The target is thioredoxin from Alteribacter: MIECSNEENLIKGIEQNKAIVYFYTPMCGTCALANRFLEMTEPLVEENITIYKSNIAFFPTISRAFKVESVPCAVFIEDGKPVEKMYAFQSVTNVYEQIRLFSNRRDTS

The starting nanobody, numbered sequentially along its chain: QVQLVESGGGLVQAGGSLRLSCAASGFTESIYHIAWYRQAPGKEREWVAAINWRGGKTKYADSVKGRFTISRDNAKNTVYLQMNSLKPEDTAVYYCYVLASPEYWGQGTQVTVSA

Here is the predicted structure of the unmutated complex.
């Protein structure tokens, strides 16, 4: 996963490919579990998807624009726009299945 | 009941080879991937290689590309990791991992590469 520390770099990163933005806060136990699930899943998904890791405290504008209501949250992004959000990570298998469904999604434009 | 049995670990000199095996049994659900992870003392567990079960597509970590080969024998429900040109930094416990519903870990097999 790519750690992002400012909104400008994140915005540039999500414009080019399918992306996932994982929002977290430090000292969050459910975020630690979500982080582990994403790390285990990342090598098993399609290479055209980039996963960003973002401490939500540094992303007030973009998290508000994406309507992120709590952490942990994975925002699935296509062409710079949020297409889905995941709050309940549950397991490595569930995260894998959600990312696999996202990777197979067709652009209708 | 699901069982994962790893074998083939051991002590080998740098430049040598080992072949790890992971025999998977008791699965009634679809398997998405079988992978190898490794963990050296004092380090985090890291991904090494994976094979997509249905399509047979393989992927490798950059640190092992060209040296390690993952393969499968569907008749034996067994996945292999052929490790060539071994280096001391390959020393770790190697774990078989099955991504299915749910996920499963093997117990691990020790690989030690001496200088």
């Amino acid at each position: 996963m790519i750690e992002c520390s400012n909104e400008e770099n994140l915005i540039k990163g999500i414009e080019q490919n399918k992306a996932i933005v994982y929002f977290y806060t430090p000292m969050c136990g459910t975020c630690a579990l979500a982080n582990r699930f994403l790390e285990m899943t990342e090598p098993l998904v399609e290479e055209n998807i980039t996963i960003y890791k973002s401490n939500i405290a540094f992303f007030p504008t973009i998290s508000r624009a994406f309507k992120v209501e709590s952490v942990p949250c994975a925002v699935f992004i296509e062409d710079g726009k949020p297409v889905e959000k995941m709050y309940a990570f549950q397991s490595v298998t569930n995260v894998y299945e959600q990312i696999r469904l996202f990777s197979n999604r067709r652009d209708t434009s | 009941q699901v069982q994962l049995v790893e074998s083939g670990g051991g002590l080998v000199q740098a430049g040598g080879s080992l072949r790890l095996s992971c025999a998977a049994s008791g699965f009634t659900e679809s398997i998405y991937h079988i992978a190898w992870y490794r963990q050296a003392p004092g380090k985090e567990r890291e991904w090494v290689a994976a094979i997509n079960w249905r399509g047979g597509k393989t992927k490798y970590a950059d640190s092992v590309k060209g040296r390690f080969t993952i393969s499968r024998d569907n008749a034996k429900n067994t996945v292999y990791l052929q490790m060539n040109s071994l280096k001391p930094e390959d020393t770790a416990v190697y774990y078989c991992y099955v991504l299915a519903s749910p996920e499963y870990w093997g117990q691990g097999t020790q690989v030690t590469v001496s200088a």

All the structures and outcomes here come from model predictions, and none has been measured in an experiment.

The Y32D+A50P+Y97V+S101T mutant is predicted to engage the target less strongly than the starting sequence, which remains the parent. In the parent, binder Y32 in CDR1 lies against target Y96 and E97 and hydrogen-bonds to E97, while binder Y97 in CDR3 rests on target M40. Aspartate beside a glutamate could be repulsive, but the mutant has no reliable pose, and four mutations share the blame.

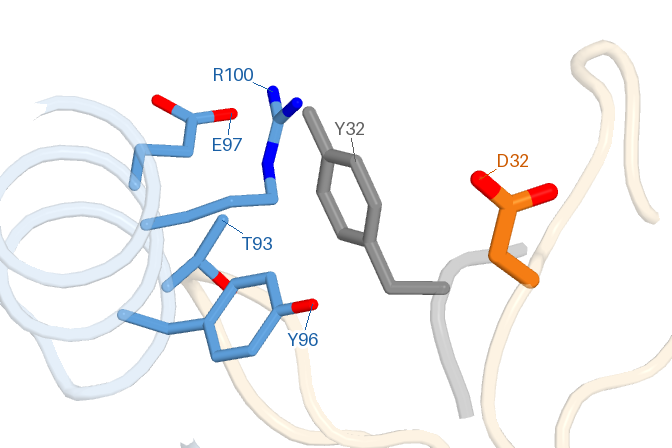
Y32D overlaid on the parent pose near target Y96 and E97, with the old side chain gray, the new one orange and target residues blue. Only one of the repeated predictions is pictured each time, with dashes for its possible hydrogen bonds; the description keeps to bonds found in a majority of the models.

The computed verdict on Y32L+L99F+S101K+E103D is greatly reduced binding. The parent's CDR3 sets L99 against target L44, T93 and Y96, and E103 against target V92. Phenylalanine may crowd that patch, and leucine cannot make Y32's hydrogen bond, though no dependable pose emerges to check either idea.

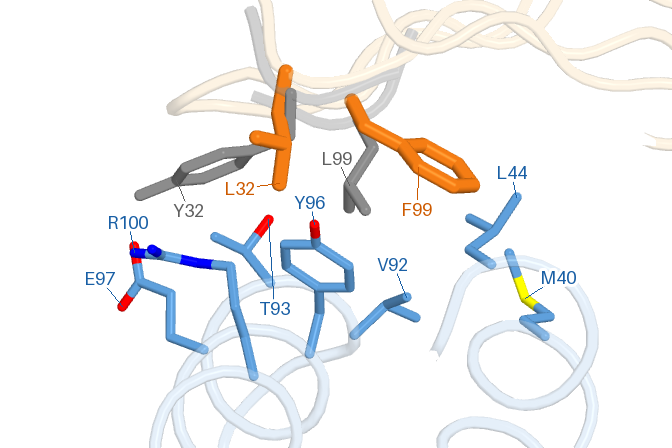
L99F and Y32L overlaid on the parent pose, with target L44, T93, Y96 and E97.

Y97F is predicted to leave the binder about as able to bind as before. The ring trades target M40 for target L44, another hydrophobic partner, and binder E103 gains hydrogen bonds to target T93. The hydroxyl looks dispensable, but the mutation is not carried forward.

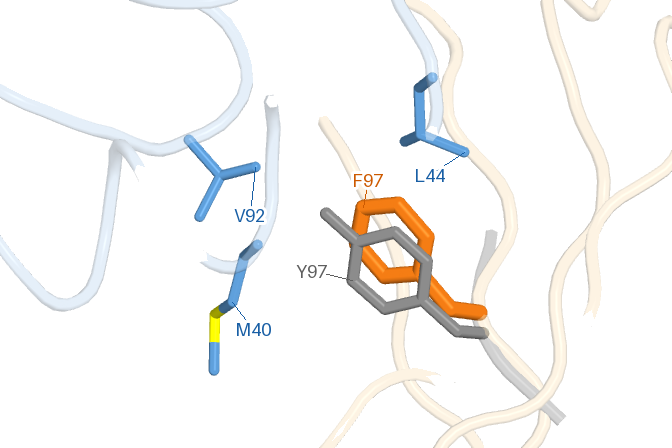
Y97F beside target M40, L44 and V92.

In the model, Y32W+A50K+L99F+E103Y engages the target far less strongly than the parent. All four side chains grow, including a charged lysine where binder A50 only grazed target L44. Crowding is plausible, but the placement is too uncertain to identify a culprit.

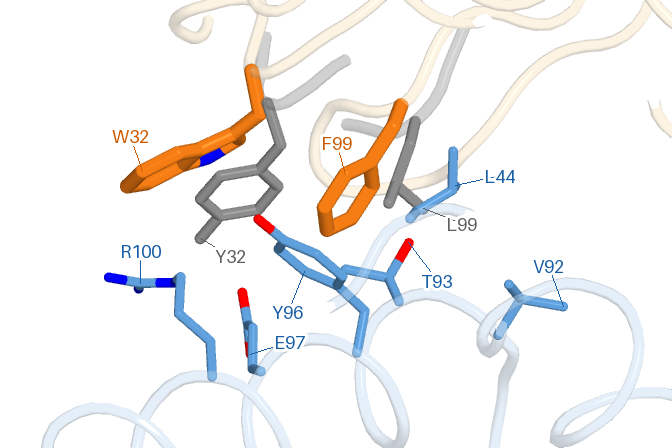
L99F and Y32W overlaid on the parent pose, with target L44, T93, Y96 and E97.

For Y32S+K59N+S101G+E103L, the predicted verdict is much weaker binding, with no trustworthy pose. Parent K59, in CDR2, hydrogen-bonds to the backbone of target P43 and V45, where a helix gives way to a loop. Asparagine may be too short to reach, and serine gives up Y32's ring, but neither effect is isolated.

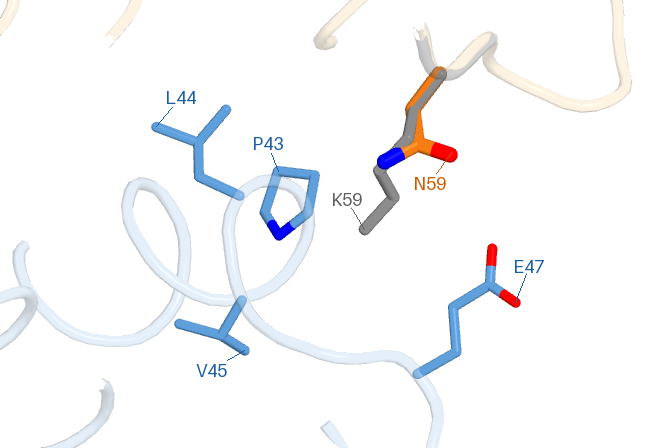
K59N overlaid on the parent pose near target P43, L44 and V45.

A100G is expected to leave binding essentially unchanged. This CDR3 residue hydrogen-bonds to target T93 through its own backbone, and glycine keeps that bond, so the methyl group appears to add little. The parent keeps alanine.

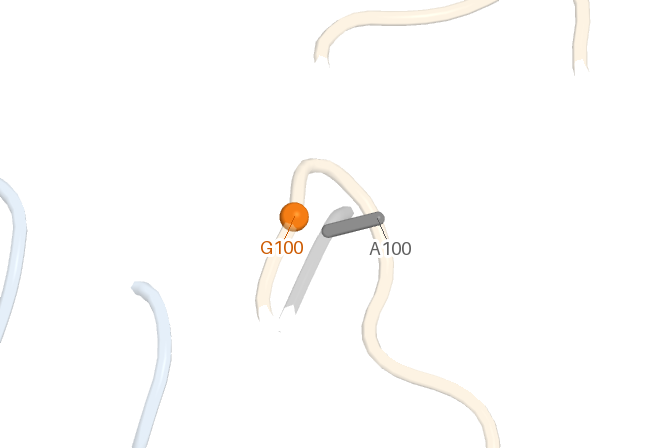
A100G, with no target residue close enough to be drawn.

The K59Y mutant is predicted to hold the target far more weakly than the parent, and it has no settled pose. Backbone carbonyls like those of target P43 and V45 suit a flexible, positively charged donor. A rigid, neutral ring is probably a poor substitute.

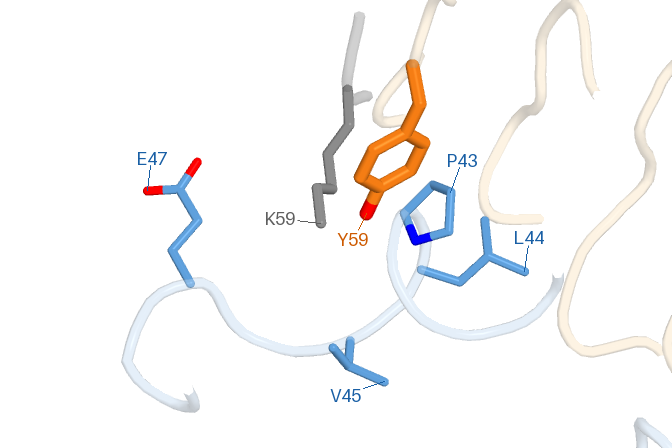
K59Y near target P43, L44 and V45.

The modelled verdict on Y32Q+K59R+Y97N+L99R is a large loss of binding. Three binder residues that lay against the target, Y32, Y97 and L99, become polar or charged, which probably strips away hydrophobic contact. With no credible pose and so much changed, this says little about the conservative K59R.

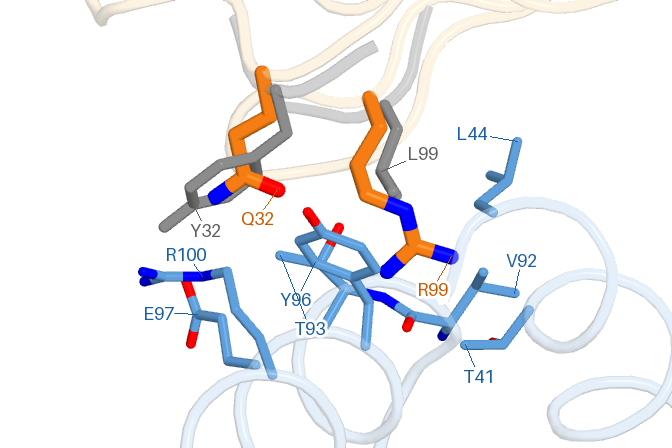
L99R and Y32Q overlaid on the parent pose, with target L44, T93, Y96 and E97.

Y97N alone is predicted to leave the binder much less able to bind, and the model cannot place it reliably. Since phenylalanine is tolerated, the likely need is a large nonpolar surface facing target M40 and L44, which a small amide cannot supply.

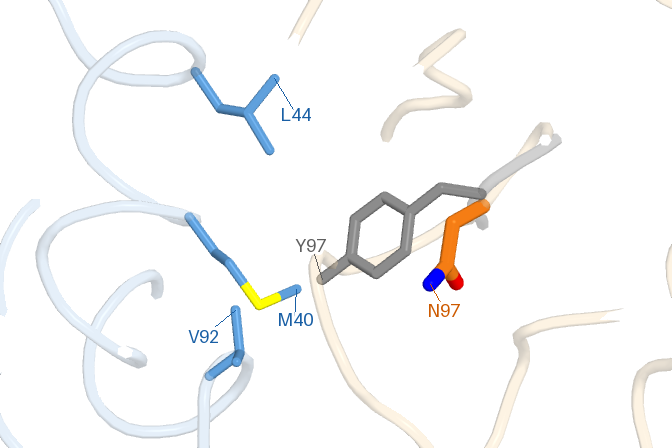
Y97N overlaid on the parent pose near target M40, L44 and V92.

The L99I mutant engages the target less strongly than the parent in the prediction, and its pose is uncertain. Isoleucine is just as hydrophobic as leucine but branches closer to the backbone. That suggests shape matters against target L44, T93 and Y96.

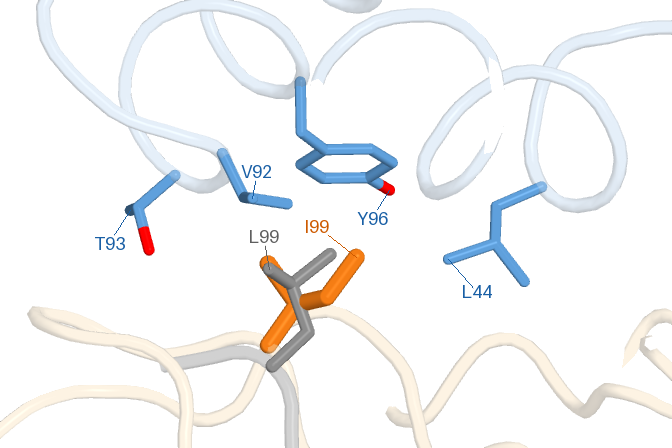
L99I among target L44, V92, T93 and Y96.

The computed verdict on S101A is roughly unchanged binding, and the parent stands. Binder S101 in CDR3 only brushes target T93 and E97, and alanine brushes T93 alone, so there seems to be little to lose.

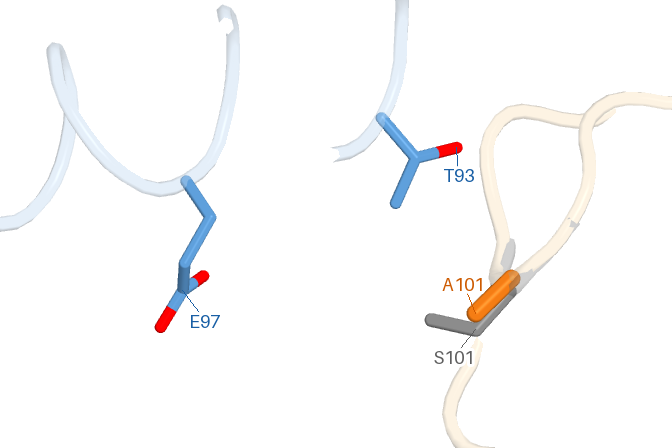
S101A near target T93 and E97.

K59M is expected to leave the binder far less able to bind, with no dependable pose. Methionine has much of lysine's length and flexibility but lacks its charged, hydrogen-bonding tip. That points to the bonds with the target P43 and V45 backbone as what counts.

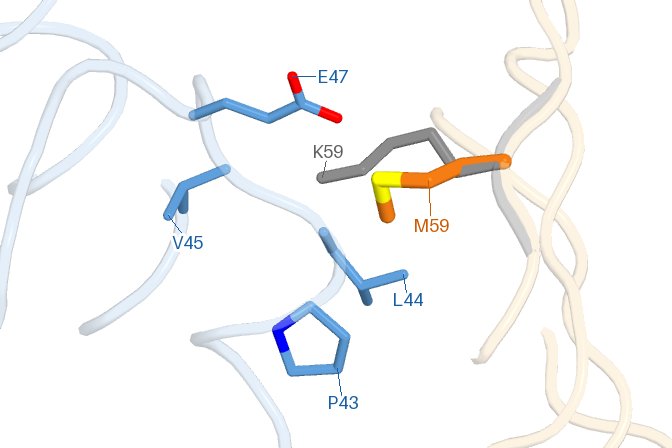
K59M overlaid on the parent pose near target P43, L44 and V45.

The L99E mutant is predicted to engage the target much more weakly than the parent. Its pose is unreliable, but a carboxylate would be costly to bury against target L44 and Y96, and nearby target E97 could repel it.

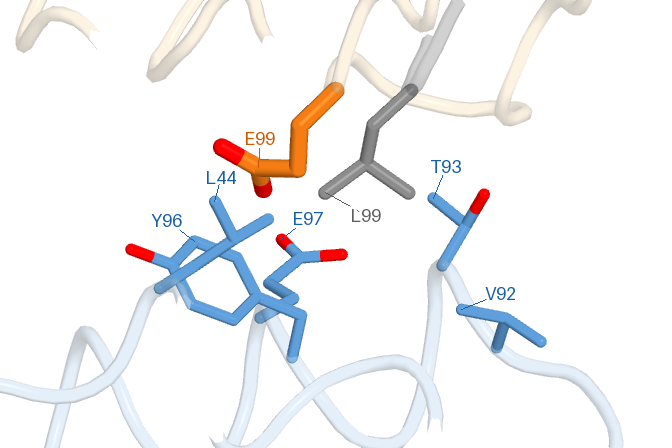
L99E near target L44, T93, Y96 and E97.

For Y32H, the predicted verdict is sharply reduced binding, again without a firm pose. Histidine is aromatic but shorter and more polar than tyrosine. It may be unable to cover target Y96 while also reaching target E97 for a hydrogen bond.

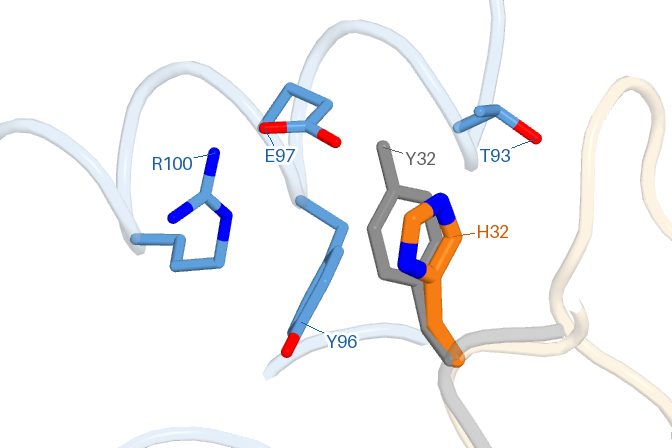
Y32H near target T93, Y96, E97 and R100.

H33W is predicted to leave the binder far better able to bind. In CDR1, H33 contacts target L44 and Y96 and hydrogen-bonds to both, through the backbone in the case of L44. Tryptophan gives up that backbone bond but keeps both contacts and the bond to Y96. Its larger ring probably covers this hydrophobic pair more fully, outweighing the lost bond. This mutant becomes the parent sequence.

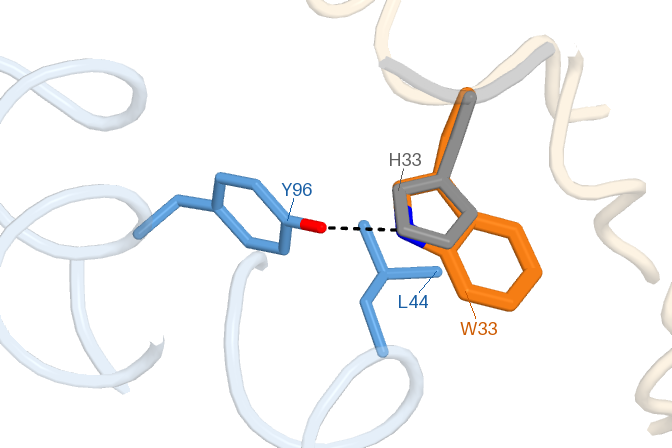
H33W against target L44 and Y96.

Adding S101R gives a mutant predicted to engage the target more strongly than the H33W parent. In that parent, binder S101 hydrogen-bonds to target E97. Arginine makes a salt bridge there instead and lies along target T93, which binder Y32 now contacts too. Charge pairing and added contact plausibly explain the gain, and S101R joins the parent sequence.

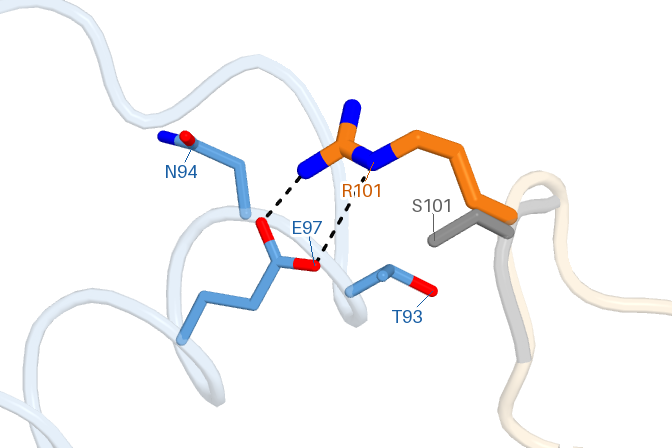
S101R with target T93, N94 and E97.

The computed verdict on G55T+K57L+K59R+E103D is improved binding, and all four are carried forward. CDR2 positions 55 and 57 make no lasting target contact before or after. Binder R59 keeps lysine's hydrogen bonds to the target P43 and V45 backbone, consistent with a need for a long cationic donor. Binder E103 had been hydrogen-bonding to target T93 and the V92 backbone, whereas the shorter aspartate only skims them. These contacts don't explain the gain, and no single mutation can take the credit.

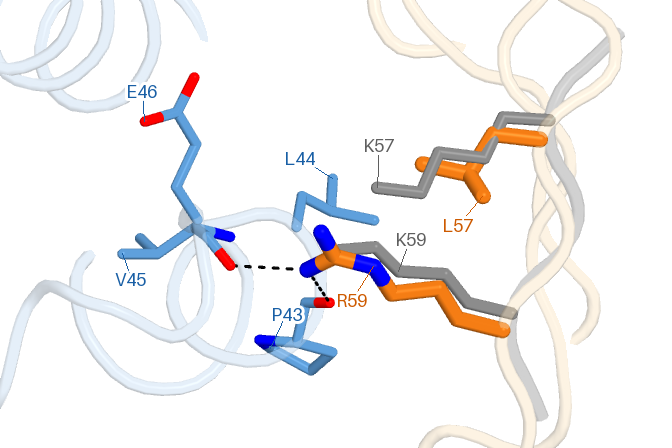
K59R and K57L with target P43, L44, V45 and E46.

The best design overall is H33W+G55T+K57L+K59R+S101R+E103D, with a confidently modelled interface and far better predicted binding than the start: QVQLVESGGGLVQAGGSLRLSCAASGFTESIYWIAWYRQAPGKEREWVAAINWRTGLTRYADSVKGRFTISRDNAKNTVYLQMNSLKPEDTAVYYCYVLARPDYWGQGTQVTVSA

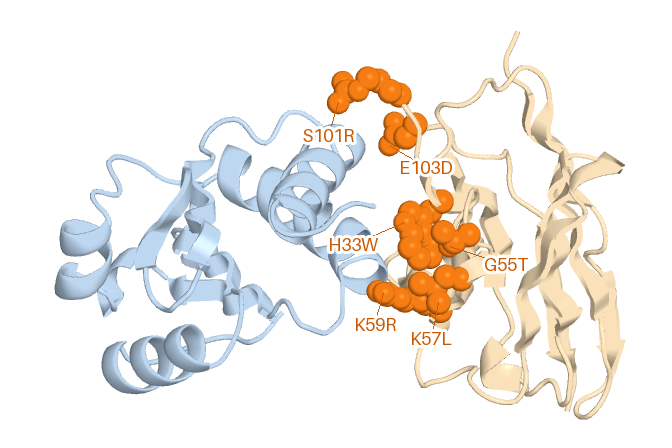
The whole final complex, with the target pale blue, the binder pale orange and side chains that differ from the start as orange spheres.

For this target, the predictions favor a hydrophobic center with well-placed polar contacts around it. The largest gain comes from tryptophan at binder position 33, covering target L44 and Y96. Binder 99 favors leucine, which ends up against target V92, T93 and Y96, and binder 97 favors tyrosine or phenylalanine near target M40. Framework residues Y37 and W105 also rest on target M40, and W47 on target P43, though none of these three is varied.

Around that center, the predictions favor tyrosine at binder 32 and arginine at binder 101, both engaging target E97, and lysine or arginine at binder 59 for the target P43 and V45 backbone. Binder 100 works through its backbone and accepts alanine or glycine. The changes to avoid are a neutral residue at binder 59, histidine at 32, a small polar residue at 97, and either a negative charge or isoleucine's early branch at 99.